The starting design was a 68-residue minibinder that rested its second and third helices against the host attachment protein of Azospirillum. Nothing here was measured: all structures and outcomes came from a prediction model.

Target sequence: MHRPANLWIVLADEAGARLLRHRSCHPGRFEPLACACPEEDAPVDDGHDTGSCALLPRPTAPTSITQIAGIVNEAAALGLFDGLMLVAPPPTLGLLRRALRPAAGVCAIREEARNLLALPEPARAARLATLLRHR

Starting binder: SLRKIVEALRRRLGPDASAKDIVTAMVIDFAFGRLVSEEYEGLSPEEAREKHRRLLRELLAEEAAARQ

This is the structural model for those sequences.
Amino acid sequence: MHRPANLWIVLADEAGARLLRHRSCHPGRFEPLACACPEEDAPVDDGHDTGSCALLPRPTAPTSITQIAGIVNEAAALGLFDGLMLVAPPPTLGLLRRALRPAAGVCAIREEARNLLALPEPARAARLATLLRHR
Amino acid sequence: SLRKIVEALRRRLGPDASAKDIVTAMVIDFAFGRLVSEEYEGLSPEEAREKHRRLLRELLAEEAAARQ
Repeated sequence: MHRPANLWIVLADEAGARLLRHRSCHPGRFEPLACACPEEDAPVDDGHDTGSCALLPRPTAPTSITQIAGIVNEAAALGLFDGLMLVAPPPTLGLLRRALRPAAGVCAIREEARNLLALPEPARAARLATLLRHR
Repeated sequence: SLRKIVEALRRRLGPDASAKDIVTAMVIDFAFGRLVSEEYEGLSPEEAREKHRRLLRELLAEEAAARQ
């Protein structure tokens, strides 16, 4: 069980997605590369507005997935990483899998059905380090 | 202007940044609309993306040749 020299990790859930890099020369260090969090688009202004534009919250998770997937697919085509790991709840993994079909043709993809974005940063890093040791 | 982008990234990333590090930053900055250059002016989003890919491949190829 050998870790790739340059691993890219996608963490995602309904709220957003993050892209991290782990290099085998710096074990236990997870470098943030990108964060795709949907912007809050709720039109909140003064109290006189009738609020008709606040009736439907905007869907945000598919936009975050599309943005991160575009980055990963481009990077895969350019050979910027040696392995890819997806860490997300099962519905989000399904979205990622479909969006990352180009990257799947270039490198092996490891999937972990967990929501690590719900964890504070130190716990997240510890869980990632544990995942990398097991497999 | 490609040289200016690369020089700015090298200052930001440090003197030890590899071409792959620079290209990684360009891919990410381009995706978030942070990569501003004359190279992309007047192009459709698809045209800009194709030109962007071509430039990045050229940078990587130059580094590979220099290592020979």

On the binder's second helix, Val27, Ala31 and Phe32 gathered around target Ile71, while Thr24 met target Trp8 and Ile28 met target Leu33. Binder Lys20 and Val23 lay against target Leu80, and binder Asp21 formed salt bridges with target Arg21 and Arg23. From the third helix, Arg53 paired with target Glu74, and Leu56, Arg57 and Leu60 covered target Leu78.

Each round altered the reference, the best design so far, which at first was this one.

## Round 1: Arg57Tyr

The predicted grip of the Arg57Tyr variant neither tightened nor loosened. The tyrosine leaned on target Leu78 as the arginine had, suggesting that this contact needed only a nonpolar surface, which either side chain could offer.

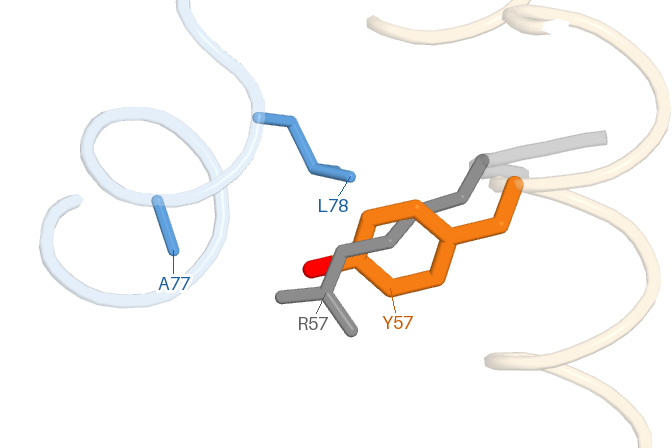
Arg57Tyr beside target Ala77 and Leu78, with the old side chain gray, the new one orange and target residues blue. Each close-up shows one of several predicted models, with close polar atoms joined by dashes; the text goes by what most predictions agree on, which may be fewer bonds.

## Round 2: Lys20Asp/Ala31Ile/Phe32Tyr

Upon Lys20Asp/Ala31Ile/Phe32Tyr, the complex was predicted to form less readily. Binder residue 20 lost its hydrogen bond to the backbone of target Gly79 and its contact with Leu80. Binder Ile31 and Tyr32 both reached target Gln67, and the pose shifted. No single substitution could be blamed.

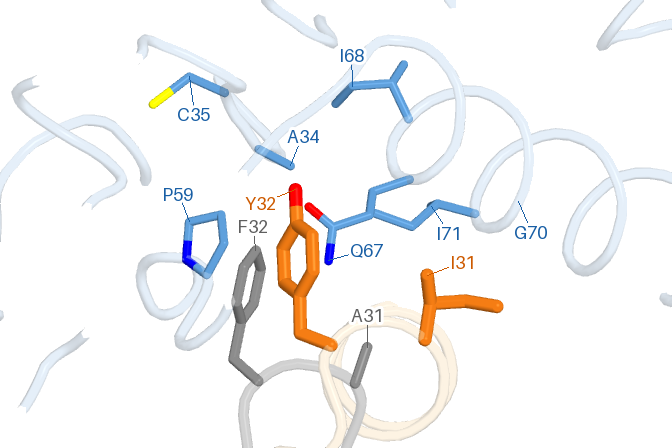
Phe32Tyr and Ala31Ile near target Gln67 and Ile71, with the old binder laid onto the new pose.

## Round 3: Lys20Asp

The binder was altered by Lys20Asp alone, and its modelled grip stayed about as it was. The aspartate still touched target Leu80 but gave up the bond to Gly79, while binder His52 gained a hydrogen bond to target Glu74. The lysine appeared dispensable.

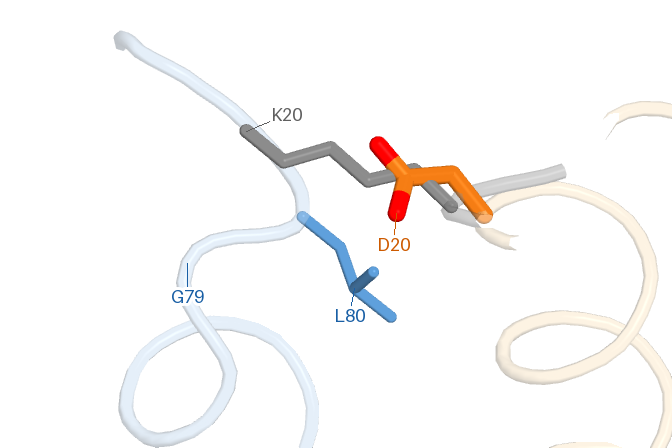
Lys20Asp beside target Gly79 and Leu80.

## Round 4: Thr24Asp

The computed grip of the Thr24Asp variant loosened. The aspartate stayed on target Trp8, touched Leu80 and gained a salt bridge with Arg21. However, the pose shifted, pulling binder Val27 off target Ile71 and Glu74, and binder Leu56 off target Leu78. The new ion pair apparently did not repay the lost packing.

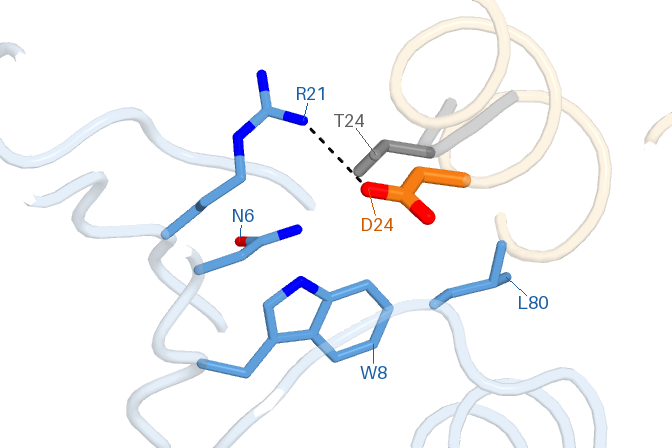
Thr24Asp near target Trp8, Arg21 and Leu80, with the old binder laid onto the new pose.

## Round 5: Val27Glu/Ile28Tyr/Arg53Ser

Upon Val27Glu/Ile28Tyr/Arg53Ser, the modelled complex formed far less readily. Binder Glu27 placed a negative charge against target Ile71 and Glu74, just as Ser53 traded the salt bridge to Glu74 for a hydrogen bond. Binder Tyr28 left target Leu33 for Ala34 and Ile71 as the pose moved. Charge repulsion was a plausible contributor, though it was not isolated.

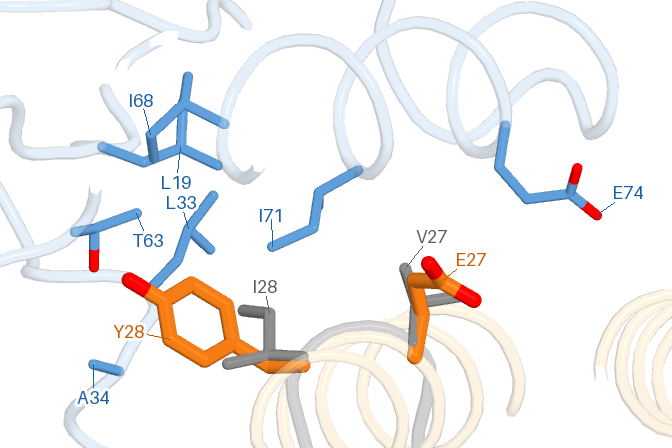
Ile28Tyr and Val27Glu near target Leu33, Ile71 and Glu74, with the old binder laid onto the new pose.

## Round 6: Lys4Arg

The binder received Lys4Arg, which left its expected grip much the same. This first-helix position made no lasting contact with the target before or after, and the substitution preserved its charge.

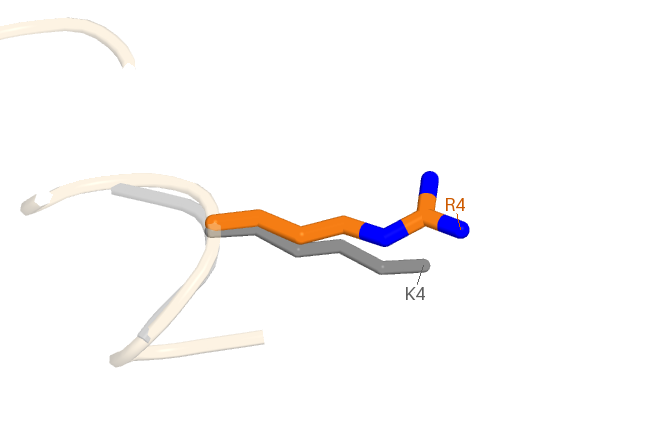
Lys4Arg, with the old binder laid onto the new pose and no target residue near enough to draw.

## Round 7: Lys20Ala/Thr24Asp/Arg57Gln

The predicted grip of the Lys20Ala/Thr24Asp/Arg57Gln variant loosened greatly. The original side chains had touched target Leu80, Trp8 and Leu78, respectively, but the variant could not be placed reliably enough to read new contacts. Thr24Asp had been unfavorable alone, and the other substitutions may have compounded it.

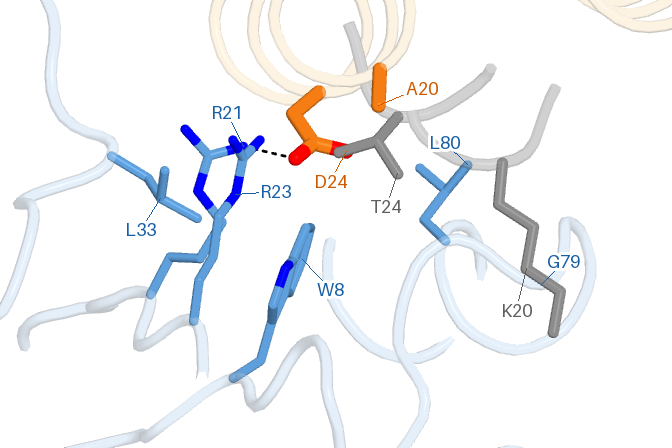
Thr24Asp and Lys20Ala near target Trp8, Arg21 and Leu80.

## Round 8: Phe32Tyr

Upon Phe32Tyr, the complex was predicted to form about as readily. The ring stayed on target Ala34, exchanged Ile71 for Gln67 and gained a hydrogen bond to the backbone of Cys35. Since Lys20Asp was also neutral alone, the setback in round 2 probably arose from Ala31Ile or from the combination.

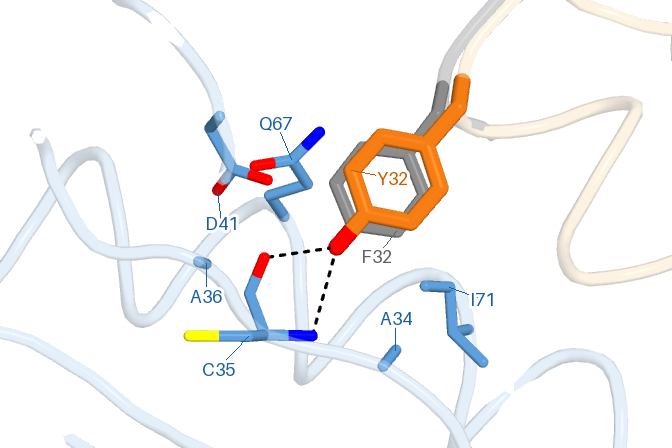
Phe32Tyr near target Ala34, Cys35, Gln67 and Ile71.

## Round 9: Thr24Tyr

The binder was altered by Thr24Tyr, and its computed grip was greatly loosened. The large ring reached beyond target Trp8 to Leu19 and Leu33, but the pose shifted. Binder Asp21 lost its bridge to target Arg23, and binder Phe32 left target Ala34. Taken with round 4, this suggested a site suited to a small, uncharged residue.

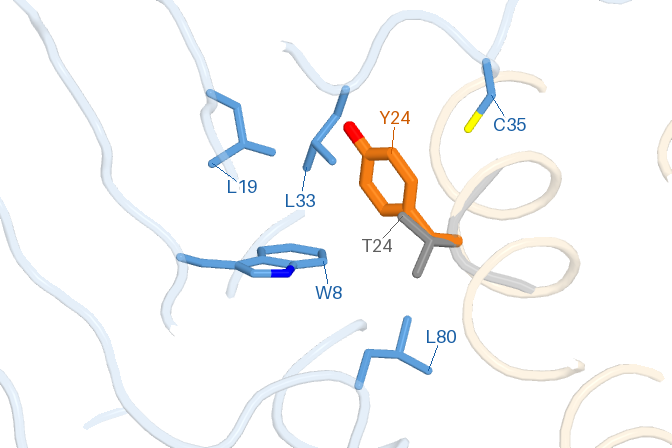
Thr24Tyr near target Trp8, Leu19 and Leu33, with the old binder laid onto the new pose.

## Round 10: Arg57Val

The modelled grip of the Arg57Val variant was essentially unchanged. The short valine only grazed target Leu78, so even the packing shared by arginine and tyrosine seemed to matter little.

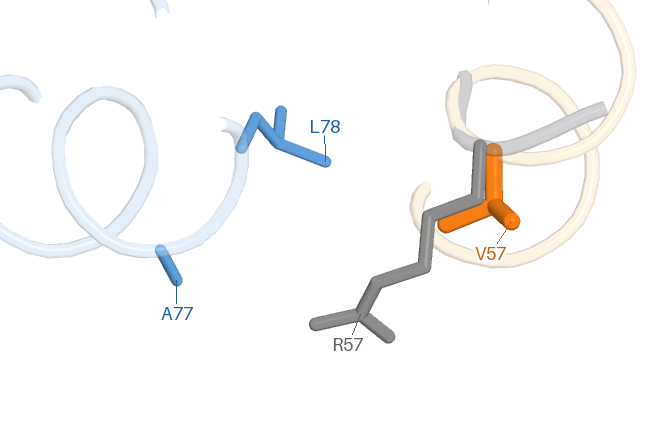
Arg57Val beside target Ala77 and Leu78.

## Round 11: Asp21Pro/Ala31Val/Phe32Leu

Upon Asp21Pro/Ala31Val/Phe32Leu, the computed complex formed about as readily. Binder Pro21 gave up the salt bridges to target Arg21 and Arg23, while Val31 and Leu32 kept hold of target Ile71. In the shifted pose, binder Lys20 lost its contacts and binder Arg57 bonded to the backbone of target Ala77. The salt bridges seemed replaceable, at least in this combination.

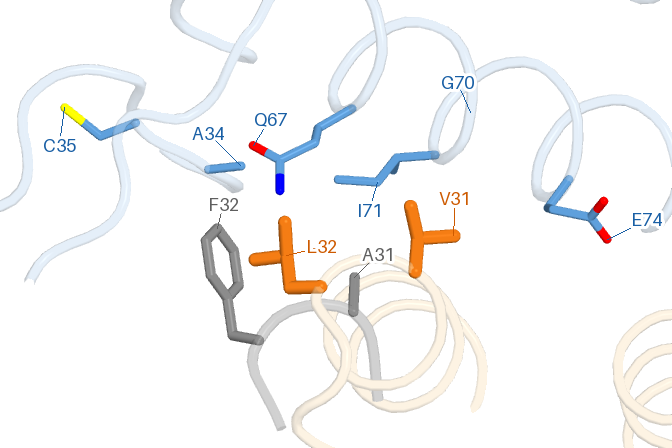
Phe32Leu and Ala31Val near target Gln67, Gly70 and Ile71.

## Round 12: Val23Ala

The binder was altered by Val23Ala, and its predicted grip tightened. The alanine still touched target Leu80, and binder His52 gained a hydrogen bond to target Glu74. That bond had brought no benefit in round 3, so the contacts did not fully explain the gain. Alanine favors helices more than valine does and may also have eased the fit. This variant became the reference.

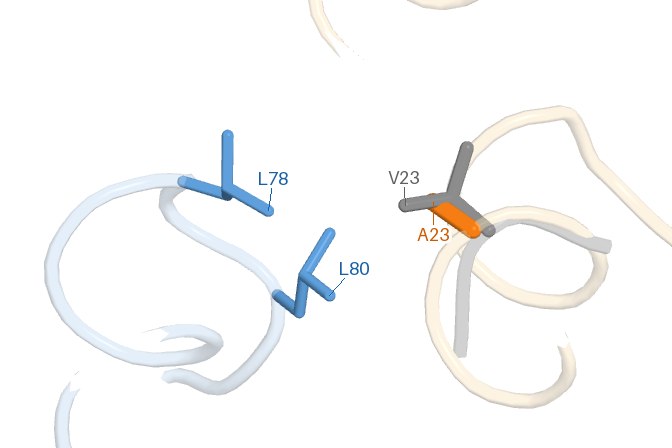
Val23Ala beside target Leu78 and Leu80.

## Round 13: Val27Pro

The expected grip of the Val27Pro variant loosened sharply. The proline kept contact with target Glu74 but lost Ile71. The pose shifted, bringing the first helix onto the target and separating binder Lys20, Asp21 and Leu60 from target Gly79, Arg23 and Leu78. Proline cannot donate a backbone hydrogen bond and probably distorted the second helix.

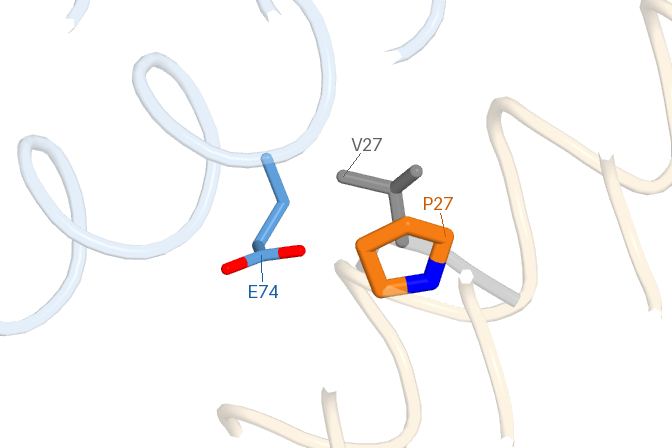
Val27Pro beside target Glu74, with the old binder laid onto the new pose.

## Round 14: Lys20Leu/Ile28His/Phe32Met

Upon Lys20Leu/Ile28His/Phe32Met, the complex was predicted to form much less readily. Binder Leu20 lost the bond to target Gly79. Binder His28 and Met32 abandoned target Leu33 and Ala34 for the region around Pro62, both touching Ile71 in a shifted pose. As in round 5, replacing Ile28 accompanied a large setback, though neither round isolated it.

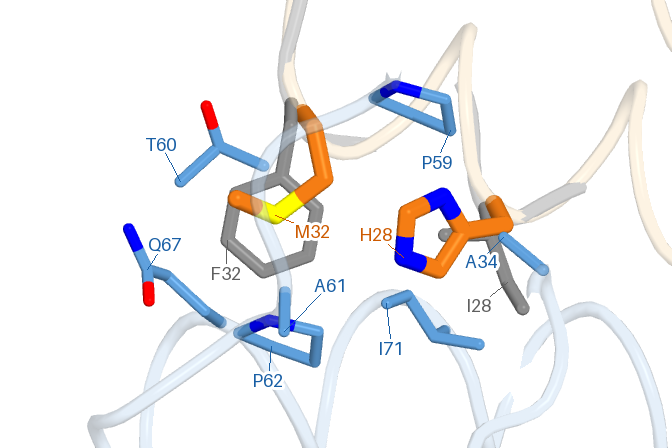
Phe32Met and Ile28His near target Pro62 and Ile71, with the old binder laid onto the new pose.

## Round 15: Val27Ala

The binder was altered by Val27Ala, and its modelled grip loosened. Alanine scarcely reached target Ile71 and Glu74, and binder Ile28 gaining contact with Ile71 did not compensate. Unlike at position 23, the valine's bulk seemed to fill useful space here.

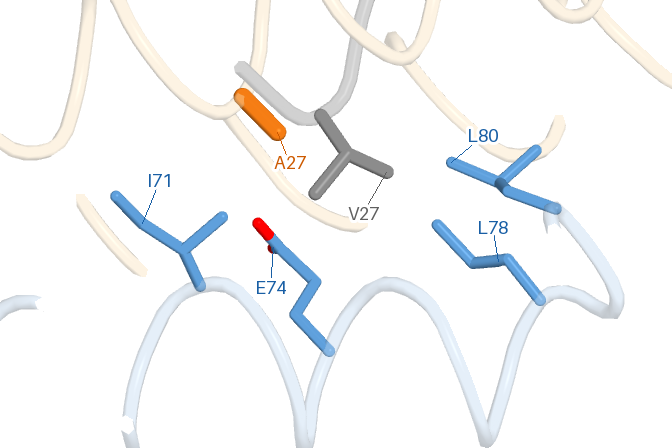
Val27Ala near target Ile71 and Glu74.

## Round 16: Lys20Arg/Val27Phe/Leu60Met

The predicted grip of the Lys20Arg/Val27Phe/Leu60Met variant loosened. Binder Arg20 added a salt bridge with target Asp82, and Phe27 spread onto target Trp8, Ala75, Leu78 and Leu80. Meanwhile binder Met60 only brushed target Leu78, and binder Ala23 and His52 lost their contacts. The ring may have crowded the interface, although its effect could not be separated from the others.

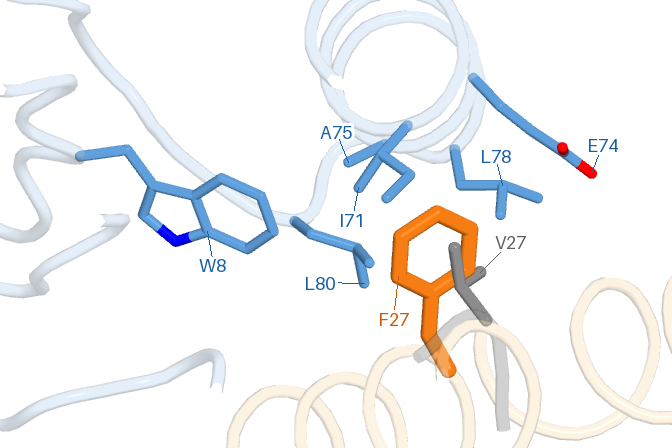
Val27Phe among target Trp8, Ile71, Glu74, Leu78 and Leu80.

## Round 17: Phe32Leu

Upon Phe32Leu, the modelled complex formed about as readily. The leucine left target Ala34 and lay only lightly against Gln67 and Ile71 as the pose shifted. An aromatic ring therefore seemed optional here.

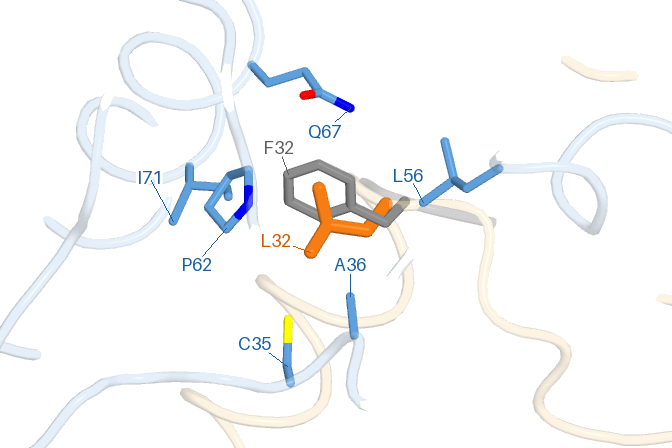
Phe32Leu near target Gln67 and Ile71, with the old binder laid onto the new pose.

## Round 18: His52Leu/Leu55Phe/Leu60Ile

The binder was altered by His52Leu/Leu55Phe/Leu60Ile, and its computed grip tightened. Binder Leu52 lost the hydrogen bond to target Glu74, Phe55 stayed clear of the target like its predecessor, and Ile60 merely grazed target Leu78 and Leu80. The gains came elsewhere: binder Arg49 formed a salt bridge with target Glu74, and binder Arg53 settled against target Leu78. The substitutions may have repositioned the third helix, but none could be credited alone. All were kept.

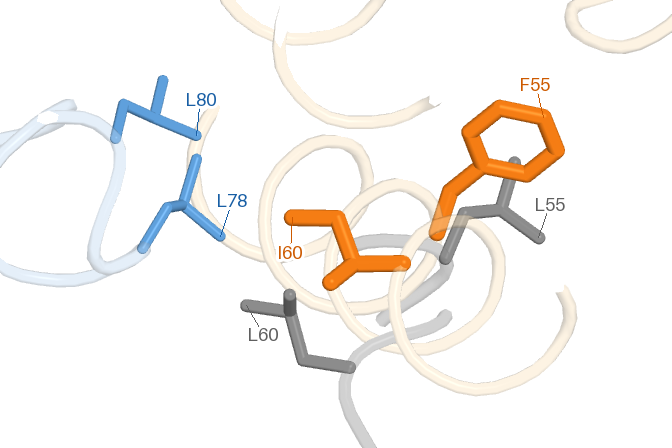
Leu60Ile and Leu55Phe, shown with target Leu78 and Leu80.

## What the target asks of a binder

The best design carried Val23Ala/His52Leu/Leu55Phe/Leu60Ile. It was predicted to bind far better than the starting design, with a confidently modelled interface.

Final binder: SLRKIVEALRRRLGPDASAKDIATAMVIDFAFGRLVSEEYEGLSPEEAREKLRRFLRELIAEEAAARQ

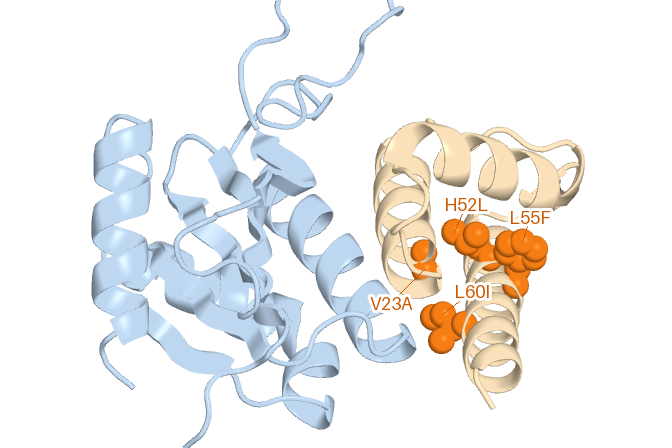
The final complex, with the target pale blue, the binder pale orange and the side chains that differ from the start as orange spheres.

The predictions favored a close nonpolar fit against target Trp8, Ile71, Leu78 and Leu80. On the binder's second helix, that meant alanine at 23, a small uncharged threonine at 24 and valine at 27, with Ile28 and Ala31 best left in place. On the third helix, the best design set Leu56 against target Leu78 and paired Arg49 and Arg53 with target Glu74. Binder positions 20, 32 and 57 tolerated the single substitutions tried, though none helped.

The predictions argued against aspartate or tyrosine at binder position 24 and against proline or alanine at 27. Glutamate and phenylalanine at 27 were also suspect, though tried only in combinations. Above all, new contacts were a poor bargain when they displaced the packing already there.